Designing a minibinder against an OmpR/PhoB-type domain

The target is an OmpR/PhoB-type domain-containing protein from Actinoplanes.

Target sequence: MPNVVIMSRYRVLGPVRITGKPAAPCPPKARELLALLVLNANRPVPYSAITCELWAGDPPPSARANVRTYAAGLRQAGARVTATGDGYWLATDPHDVDLVRFRAAVARGRALRDAGDRMAAVATFRAAAAMWRGQALGDIPVGMLLRPWQAALDRERVILTEELAALLDRAPLVLS

Starting binder: NMTKKQAIQYFNPLLEFIKNQFKFAGMGVEDFKEWLKDLKEWLKKKGITDKQIEENSEAVEKWLEYQERIEKRERRRQ

Predicted structure:
Amino acid sequence: MPNVVIMSRYRVLGPVRITGKPAAPCPPKARELLALLVLNANRPVPYSAITCELWAGDPPPSARANVRTYAAGLRQAGARVTATGDGYWLATDPHDVDLVRFRAAVARGRALRDAGDRMAAVATFRAAAAMWRGQALGDIPVGMLLRPWQAALDRERVILTEELAALLDRAPLVLS
Amino acid sequence: NMTKKQAIQYFNPLLEFIKNQFKFAGMGVEDFKEWLKDLKEWLKKKGITDKQIEENSEAVEKWLEYQERIEKRERRRQ
């Protein structure tokens, strides 16, 4: 039987969410932490990067305790967040991240286009575009580390839209 | 408030983290330039001088120049 994944577990191409069993909505700072960890999945994110993102140069005295609380809340929401010696990381199958699936779909669409299978390329690009639910990271504050990510992700969407439009503007000539 | 000493203490790990973001994010050289610009402005607000920033970022700047040459070669092929 085909292994059908209805929705990515971690979603960043729009509002930041963990898909799965319903959990109380994580507060914006916890979802900001989630975004940072998801975009660096399977690699440690140092505490200095977390505090820089969440509070810039002005962390509260309780910053380490606050991060522990956010990480615990993310675990209760279903994220596999692990503390390390000086940071946190999120363990996940890459296919559980909507961005990874999006980039794979774009790569497949480009390969189909380059092979001359224009209709399949259009369908694949449309499926990739449909993964977006709004501005990347659109419902969390973005600090110094996430702001360039947000800009880069939104640019990938624009590029896809332009490539799809170019394919649609070249009506297929079924003549030879 | 973060002291100047604390800001320098965070500088190199943040640069390495951002460099790794470039590698693993699939971001272009222009995205990294924006990041580096933002980081330098943040450090200046904390009282780090342009000279200190330059001295501590030299290896990353050289690596960025290399990445820029690669991107120019790839654009010319298209």
């Amino acid at each position: 039987m085909p292994n059908v994944v209805i929705m990515s577990r971690y979603r960043v191409l729009g509002p930041v969410r963990i898909t799965g069993k319903p959990a109380a909505p994580c507060p914006p700072k916890a979802r900001e932490l989630l975004a940072l960890l998801v975009l660096n999945a399977n690699r440690p994110v140092p505490y200095s990067a977390i505090t820089c993102e969440l509070w810039a140069g002005d962390p509260p005295p309780s910053a380490r305790a606050n991060v522990r609380t956010y990480a615990a809340g993310l675990r209760q929401a279903g994220a596999r967040v692990t503390a390390t010696g000086d940071g946190y990381w999120l363990a996940t199958d890459p296919h559980d991240v909507d961005l990874v699936r999006f980039r794979a779909a774009v790569a497949r669409g480009r390969a189909l286009r380059d092979a001359g299978d224009r209709m399949a390329a259009v369908a694949t690009f449309r499926a990739a575009a449909a993964m977006w639910r709004g501005q990347a990271l659109g419902d969390i504050p973005v600090g110094m580390l996430l702001r360039p990510w947000q800009a880069a992700l939104d640019r990938e969407r624009v590029i896809l839209t332009e490539e799809l439009a170019a394919l649609l503007d070249r009506a297929p000539l079924v003549l030879s | 408030n973060m002291t100047k000493k604390q800001a320098i203490q965070y500088f190199n790990p943040l640069l390495e983290f951002i460099k790794n973001q470039f590698k693993f994010a699939g971001m272009g050289v222009e995205d990294f330039k924006e990041w580096l610009k933002d980081l330098k402005e943040w450090l200046k607000k904390k009282g780090i001088t342009d000279k200190q920033i330059e001295e501590n970022s030299e290896a990353v700047e050289k690596w960025l120049e290399y990445q820029e040459r690669i991107e120019k070669r790839e654009r010319r092929r298209q």

None of these binders has been made or tested, so every structure and binding effect is a prediction.

Step 1. Applied together to the starting binder, our first reference, Pro13 to Lys and Leu14 to Lys are predicted to be detrimental to binding. In helix 1, Pro13 only grazes the target's Ser48, while Leu14 rests against its Ala49 and Cys52. The variant cannot be placed reliably on the target. A charge may suit that nonpolar patch poorly, but the two changes cannot be separated. Both are dropped.

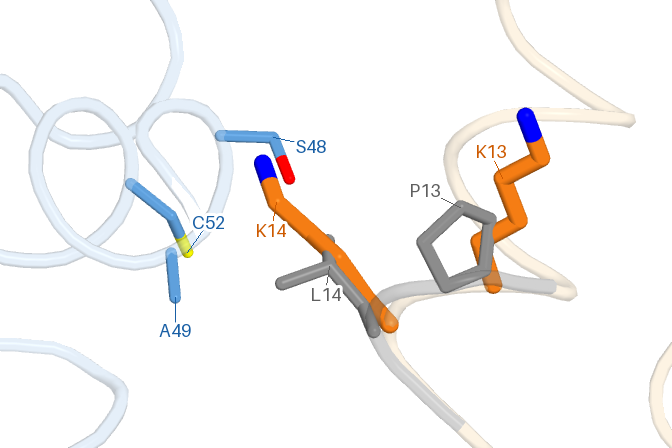
Pro13 to Lys and Leu14 to Lys near the target's Ser48, Ala49 and Cys52, with old side chains gray, new ones orange and target residues blue. Only one of the repeated predictions is pictured each time, with dashes for its possible hydrogen bonds; the text goes by what most predictions agree on, which may be fewer bonds.

Step 2. Next to the reference, the Trp35 to Met variant is predicted to bind better. This helix 2 residue trades contact with the target's Trp149 for Leu145, while keeping Pro148. A flexible hydrophobic chain may fit this surface more easily than a rigid double ring. Met35 is carried forward.

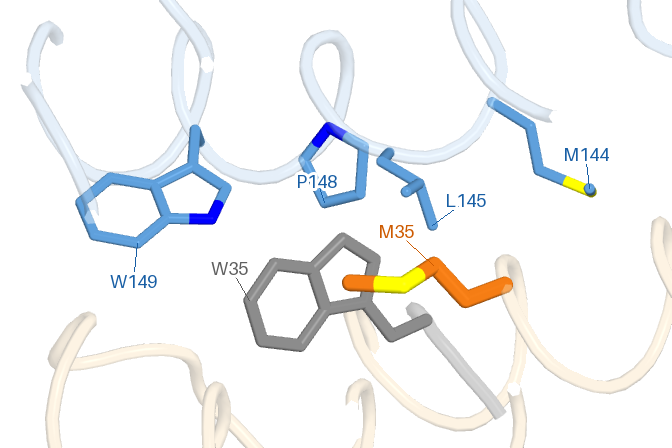
Trp35 to Met beside the target's Met144, Leu145, Pro148 and Trp149.

Step 3. Under Ala25 to Asn and Glu34 to Gln, modelled binding is improved. In helix 1, Asn25 keeps alanine's packing on the target's Trp149 and its backbone hydrogen bond to Arg103, and adds hydrogen bonds to Asn40 and Arg43. Position 34, in helix 2, makes no lasting contact in either form. The new bonds are a plausible explanation, though neither change is tried alone. Both enter the reference.

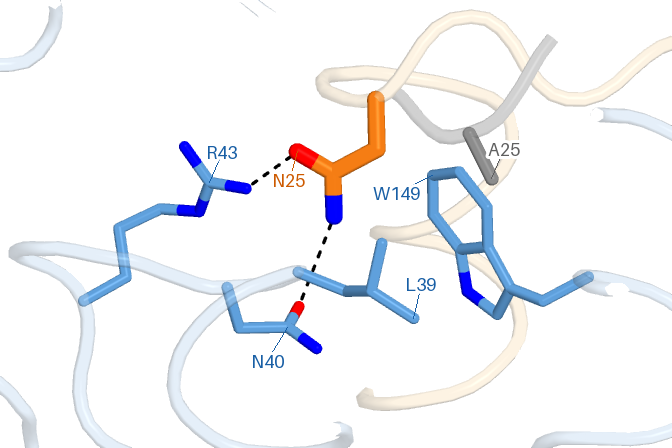
Ala25 to Asn among the target's Leu39, Asn40, Arg43 and Trp149.

Step 4. With Asn25 to Glu, predicted affinity goes down. Glutamate forms a salt bridge with the target's Arg103 and stays against Trp149, but the hydrogen bonds to Asn40, Arg43 and Arg103 disappear. An amide both donates and accepts hydrogen bonds, whereas a carboxylate only accepts, and the charge pair apparently does not compensate. Asn25 stays.

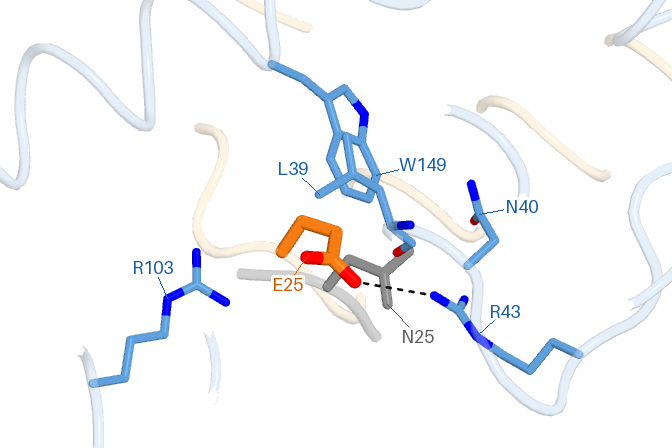
Asn25 to Glu near the target's Asn40, Arg43, Arg103 and Trp149.

Step 5. Combining Phe24 to Asp with Lys46 to His probably impairs binding, according to the prediction. In helix 1, a ring lying against the target's Arg43 gives way to a salt bridge. In helix 2, Lys46's hydrogen bond to the backbone of the target's Gly57 becomes a glancing touch. The binder's Gln21 and Asn25 also lose hydrogen bonds. Either change could be responsible, and neither is kept.

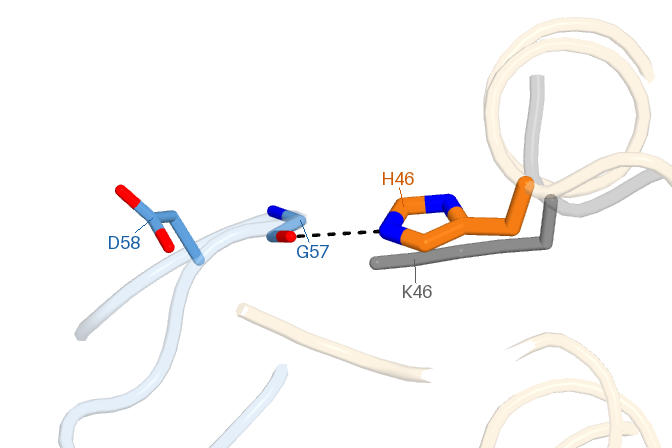
Lys46 to His beside the target's Gly57 and Asp58.

Step 6. Applied to this binder, Leu14 to Tyr and Asp31 to Glu are predicted to be strongly detrimental. Tyrosine retains the target's Cys52 and Leu145 but exchanges Ser48 and Ala49 for Met144. In helix 2, the longer Glu31 touches the target's Ala152 and loses aspartate's salt bridge with Arg155. Extra bulk, the lost charge pair or both may matter. The reference is unchanged.

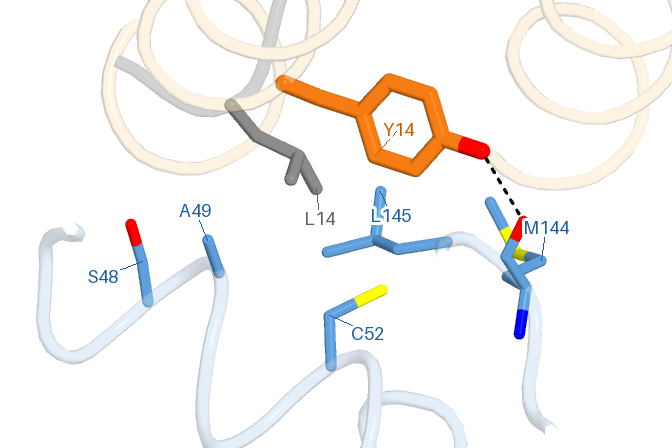
Leu14 to Tyr among the target's Ser48, Ala49, Cys52, Met144 and Leu145.

Step 7. Compared with the reference, the Phe17 to Leu variant is expected to bind worse. From helix 1, the phenyl ring nestles among the target's Leu36, Asn40, Val45, Pro46, Ala49 and Leu145. Leucine only brushes this pocket, and the binder's Asn25 loses its bonds to the target's Asn40 and Arg43. Being hydrophobic seems insufficient without the size to fill the space. Phe17 stays.

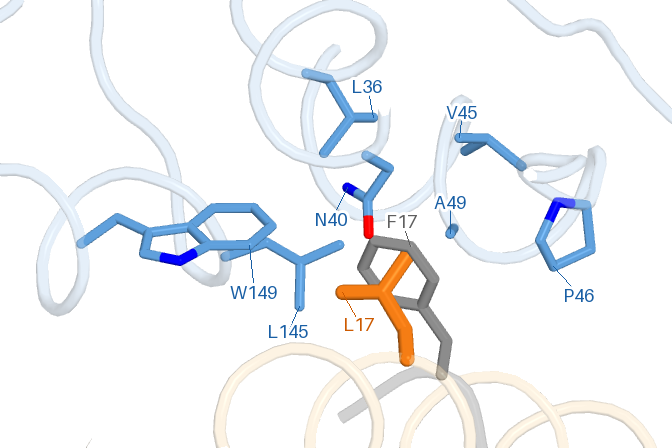
Phe17 to Leu in the target pocket around Leu36, Val45, Pro46, Ala49 and Leu145.

Step 8. Under Leu14 to Pro, computed binding is severely impaired. Leucine covers the target's Ser48, Ala49, Cys52 and Leu145, whereas the variant has no dependable bound arrangement. Proline lacks a backbone NH, so a second one directly after Pro13 may distort helix 1. It is discarded.

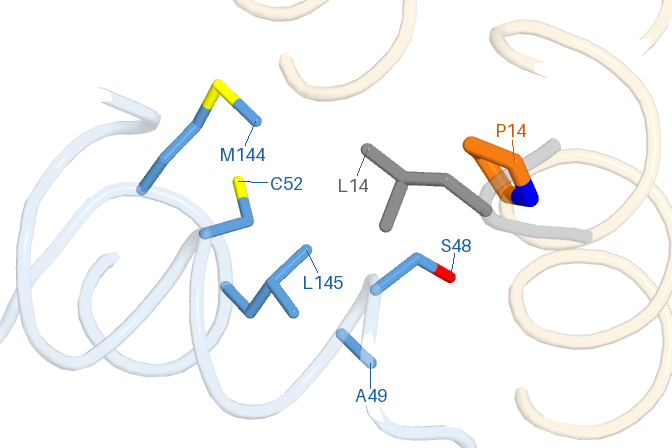
Leu14 to Pro, laid onto the earlier design's pose, near the target's Ser48, Ala49, Cys52 and Leu145.

Step 9. With Phe32 to Val, predicted affinity goes up. Neither side chain at this helix 2 position holds a contact with the target. Elsewhere, the binder's Gly26 gains a backbone hydrogen bond to the target's Arg103, while Asn25 loses its bond to Arg43. These contacts do not clearly explain the gain, which may arise from packing within the binder. Val32 is carried forward.

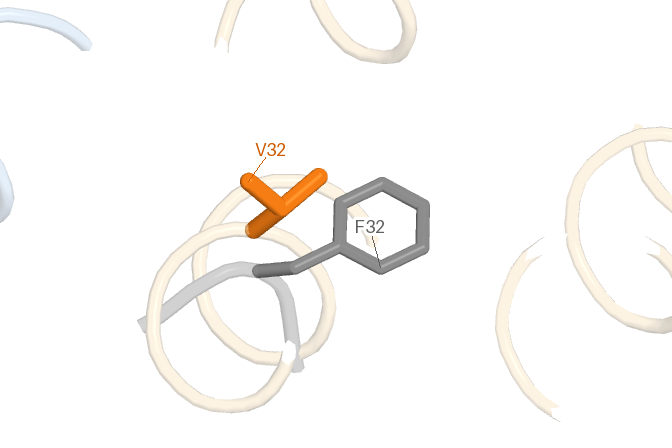
Phe32 to Val, with no target residue close enough to draw.

Step 10. Phe17 to Asp probably impairs binding greatly, as modelled. The ring's broad packing shrinks to faint contact with the target's Ala49 and Leu145. Aspartate is both small and charged, so it likely leaves the largely nonpolar pocket unfilled and is costly to bury. Phe17 again remains.

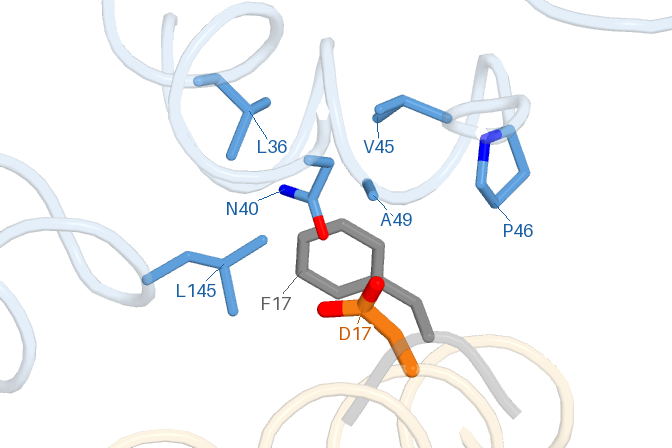
Phe17 to Asp among the target's Leu36, Asn40, Val45, Pro46, Ala49 and Leu145.

Step 11. Applied together, Tyr10 to Gln and Leu14 to Gln are predicted to be roughly neutral for binding. In helix 1, Gln10 still touches the target's Ser48 but lacks tyrosine's hydrogen bond to Thr51. Gln14 gives up the target's Ala49 and Cys52 and hydrogen-bonds to the backbone of Ser48. That bond may offset the losses, suggesting some tolerance for uncharged polar residues here. The reference keeps Tyr10 and Leu14.

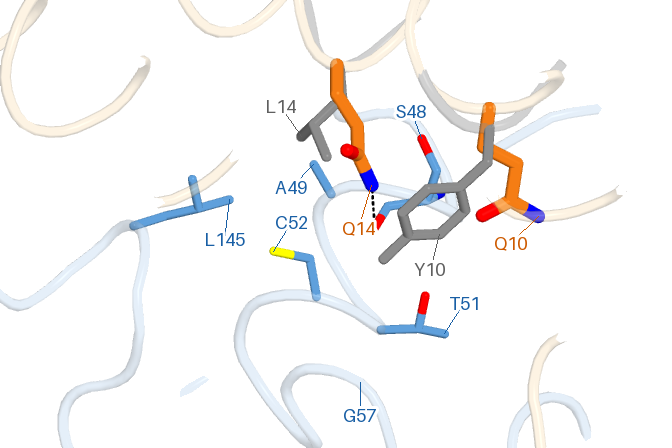
Tyr10 to Gln and Leu14 to Gln near the target's Ser48, Ala49, Thr51 and Cys52.

Step 12. Next to the reference, the variant with Phe24 to Gln and Met27 to Ser is predicted to bind far worse. Gln24 replaces packing on the target's Arg43 with a hydrogen bond. In the loop after helix 1, Met27 lies on the target's Pro148 and Trp149, but serine makes no lasting contact. Both changes remove nonpolar surface, which may explain their joint cost. Both are dropped.

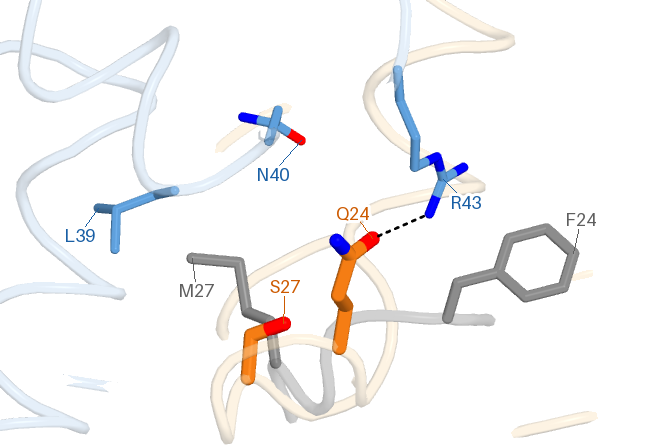
Phe24 to Gln and Met27 to Ser, with the old binder laid onto the new pose, near the target's Leu39, Asn40 and Arg43.

Step 13. Under Leu14 to Gln and Asp31 to Val, modelled binding is severely impaired. Gln14 hydrogen-bonds to the backbone of the target's Ser48 and this time keeps Ala49 and Cys52. Val31 touches the target's Pro148 and Ala152 but cannot pair with Arg155. Since Gln14 is tolerated in step 11, suspicion falls on the lost salt bridge, as in step 6, although position 31 never changes alone. The reference stands.

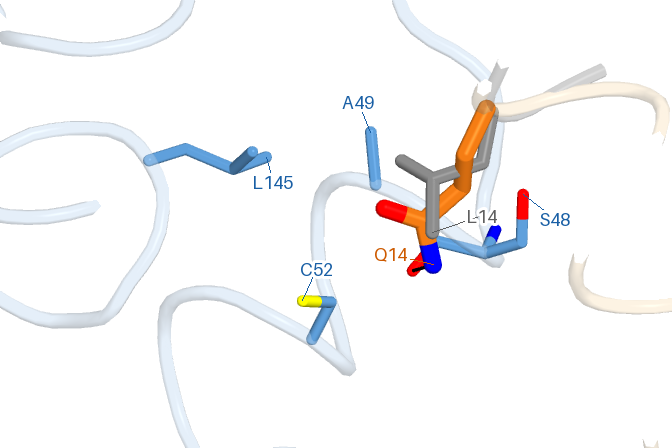
Leu14 to Gln beside the target's Ser48, Ala49, Cys52 and Leu145.

Step 14. With Val60 to Phe, computed affinity goes up. This helix 3 position has no persistent target contact before or after. Elsewhere, the binder's Met2 and Gln34 reach the target's Pro59 and Pro148, respectively, and Asp38 pairs with Arg147, while some other contacts lapse. The larger ring may adjust how the helices sit, but the cause is unclear. Phe60 enters the reference.

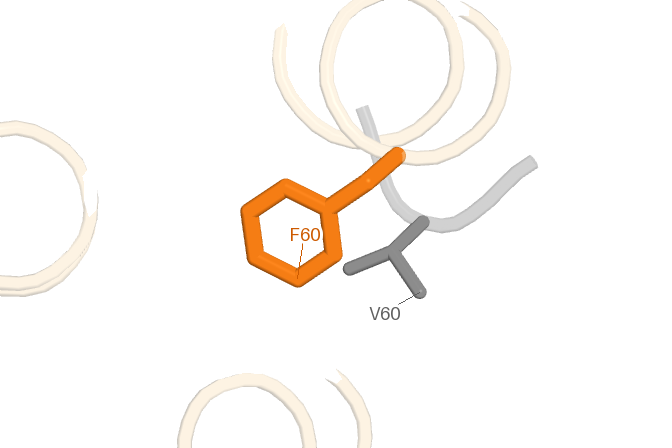
Val60 to Phe, with no target residue near enough to show.

Step 15. Phe24 to Asn probably impairs binding, the prediction indicates. Both residues touch the target's Arg43, so the contacts alone do not explain the result. An aromatic face can interact favorably with arginine's flat, charged end, and a small amide may be a poor substitute. Phe24 stays.

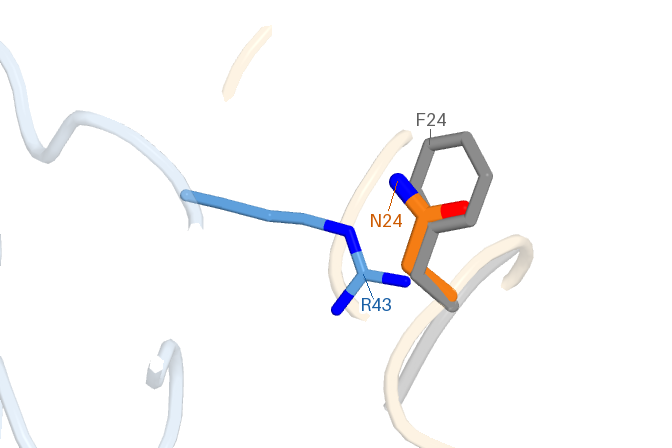
Phe24 to Asn beside the target's Arg43.

Step 16. Applied to this binder, Phe24 to Met is predicted to be strongly detrimental. Methionine also rests on the target's Arg43, but the binder's Gln21 and Asn25 lose hydrogen bonds to the target's Trp149 and Asn40, respectively. Charged, polar and now hydrophobic replacements have all fared worse, suggesting that the ring itself matters. Phe24 is retained.

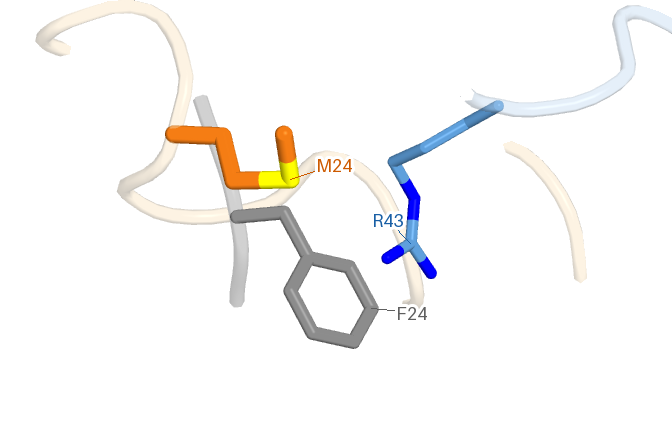
Phe24 to Met beside the target's Arg43.

Step 17. Compared with the reference, the variant with Pro13 to Glu and Met27 to Leu is expected to bind better. Glu13 turns a slight touch on the target's Ser48 into a hydrogen bond, despite lying near the like-charged Asp86. Leu27 keeps the target's Trp149 but lets go of Pro148 and Ala152. The binder's Tyr10 gains hydrogen bonds to the target's Thr51 and the backbone of Ser48 and Cys52. Removing proline may let helix 1 settle, though the credit cannot be divided. Both changes are kept.

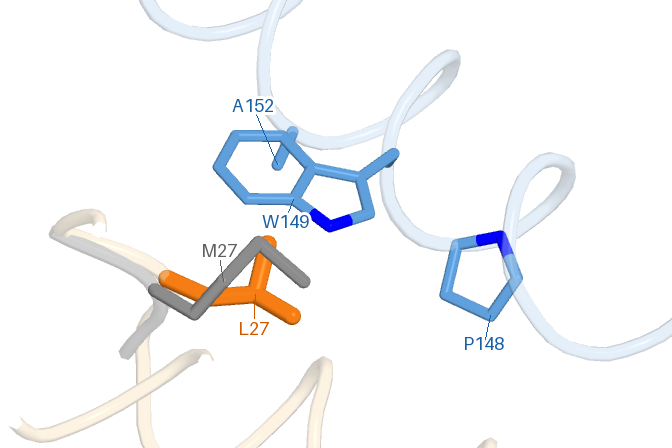
Met27 to Leu near the target's Pro148, Trp149 and Ala152.

This last reference is the best design overall, with a confidently modelled interface and far better predicted binding than the start. It carries Glu13, Asn25, Leu27, Val32, Gln34, Met35 and Phe60.

Final binder: NMTKKQAIQYFNELLEFIKNQFKFNGLGVEDVKQMLKDLKEWLKKKGITDKQIEENSEAFEKWLEYQERIEKRERRRQ

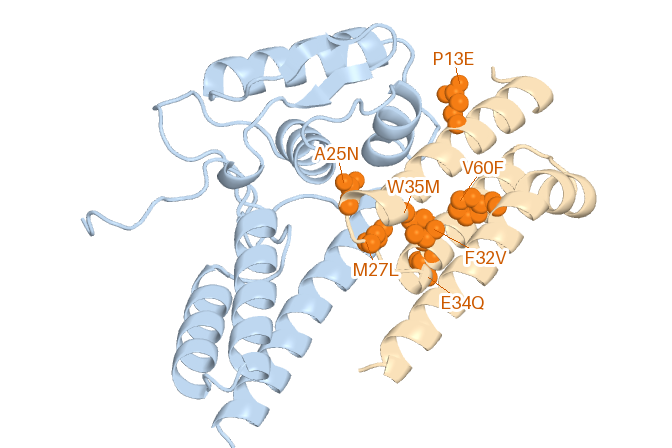
The final complex, with the target pale blue, the binder pale orange and side chains that differ from the start as orange spheres.

What does this target want from a binder? In helix 1, the predictions favor aromatic rings at position 17, filling the pocket around the target's Val45 and Leu145, and at position 24, against its Arg43. They favor a neutral amide at 25 which, with the binder's Gln21, bonds to the target around Asn40 and Trp149. Near the target's Ser48 and Cys52, the binder's Tyr10, Glu13 and Leu14 supply hydrogen bonds and packing, although glutamines at 10 and 14 together are tolerated.

In the loop and helix 2, the predictions favor medium-sized hydrophobic residues at 27 and 35, over the target's Leu145, Pro148 and Trp149, and probably aspartate at 31, opposite its Arg155. The binder's Asp38 and Lys46 add salt bridges with the target's Arg147 and Asp58. Away from the interface, Val32 and Phe60 are also favored.

The predictions argue against shrinking Phe17, replacing the ring at 24, and placing proline at 14 or glutamate at 25. Less certainly, because these changes come only in pairs, they disfavor lysine or tyrosine at 14, serine at 27 and the loss of Asp31.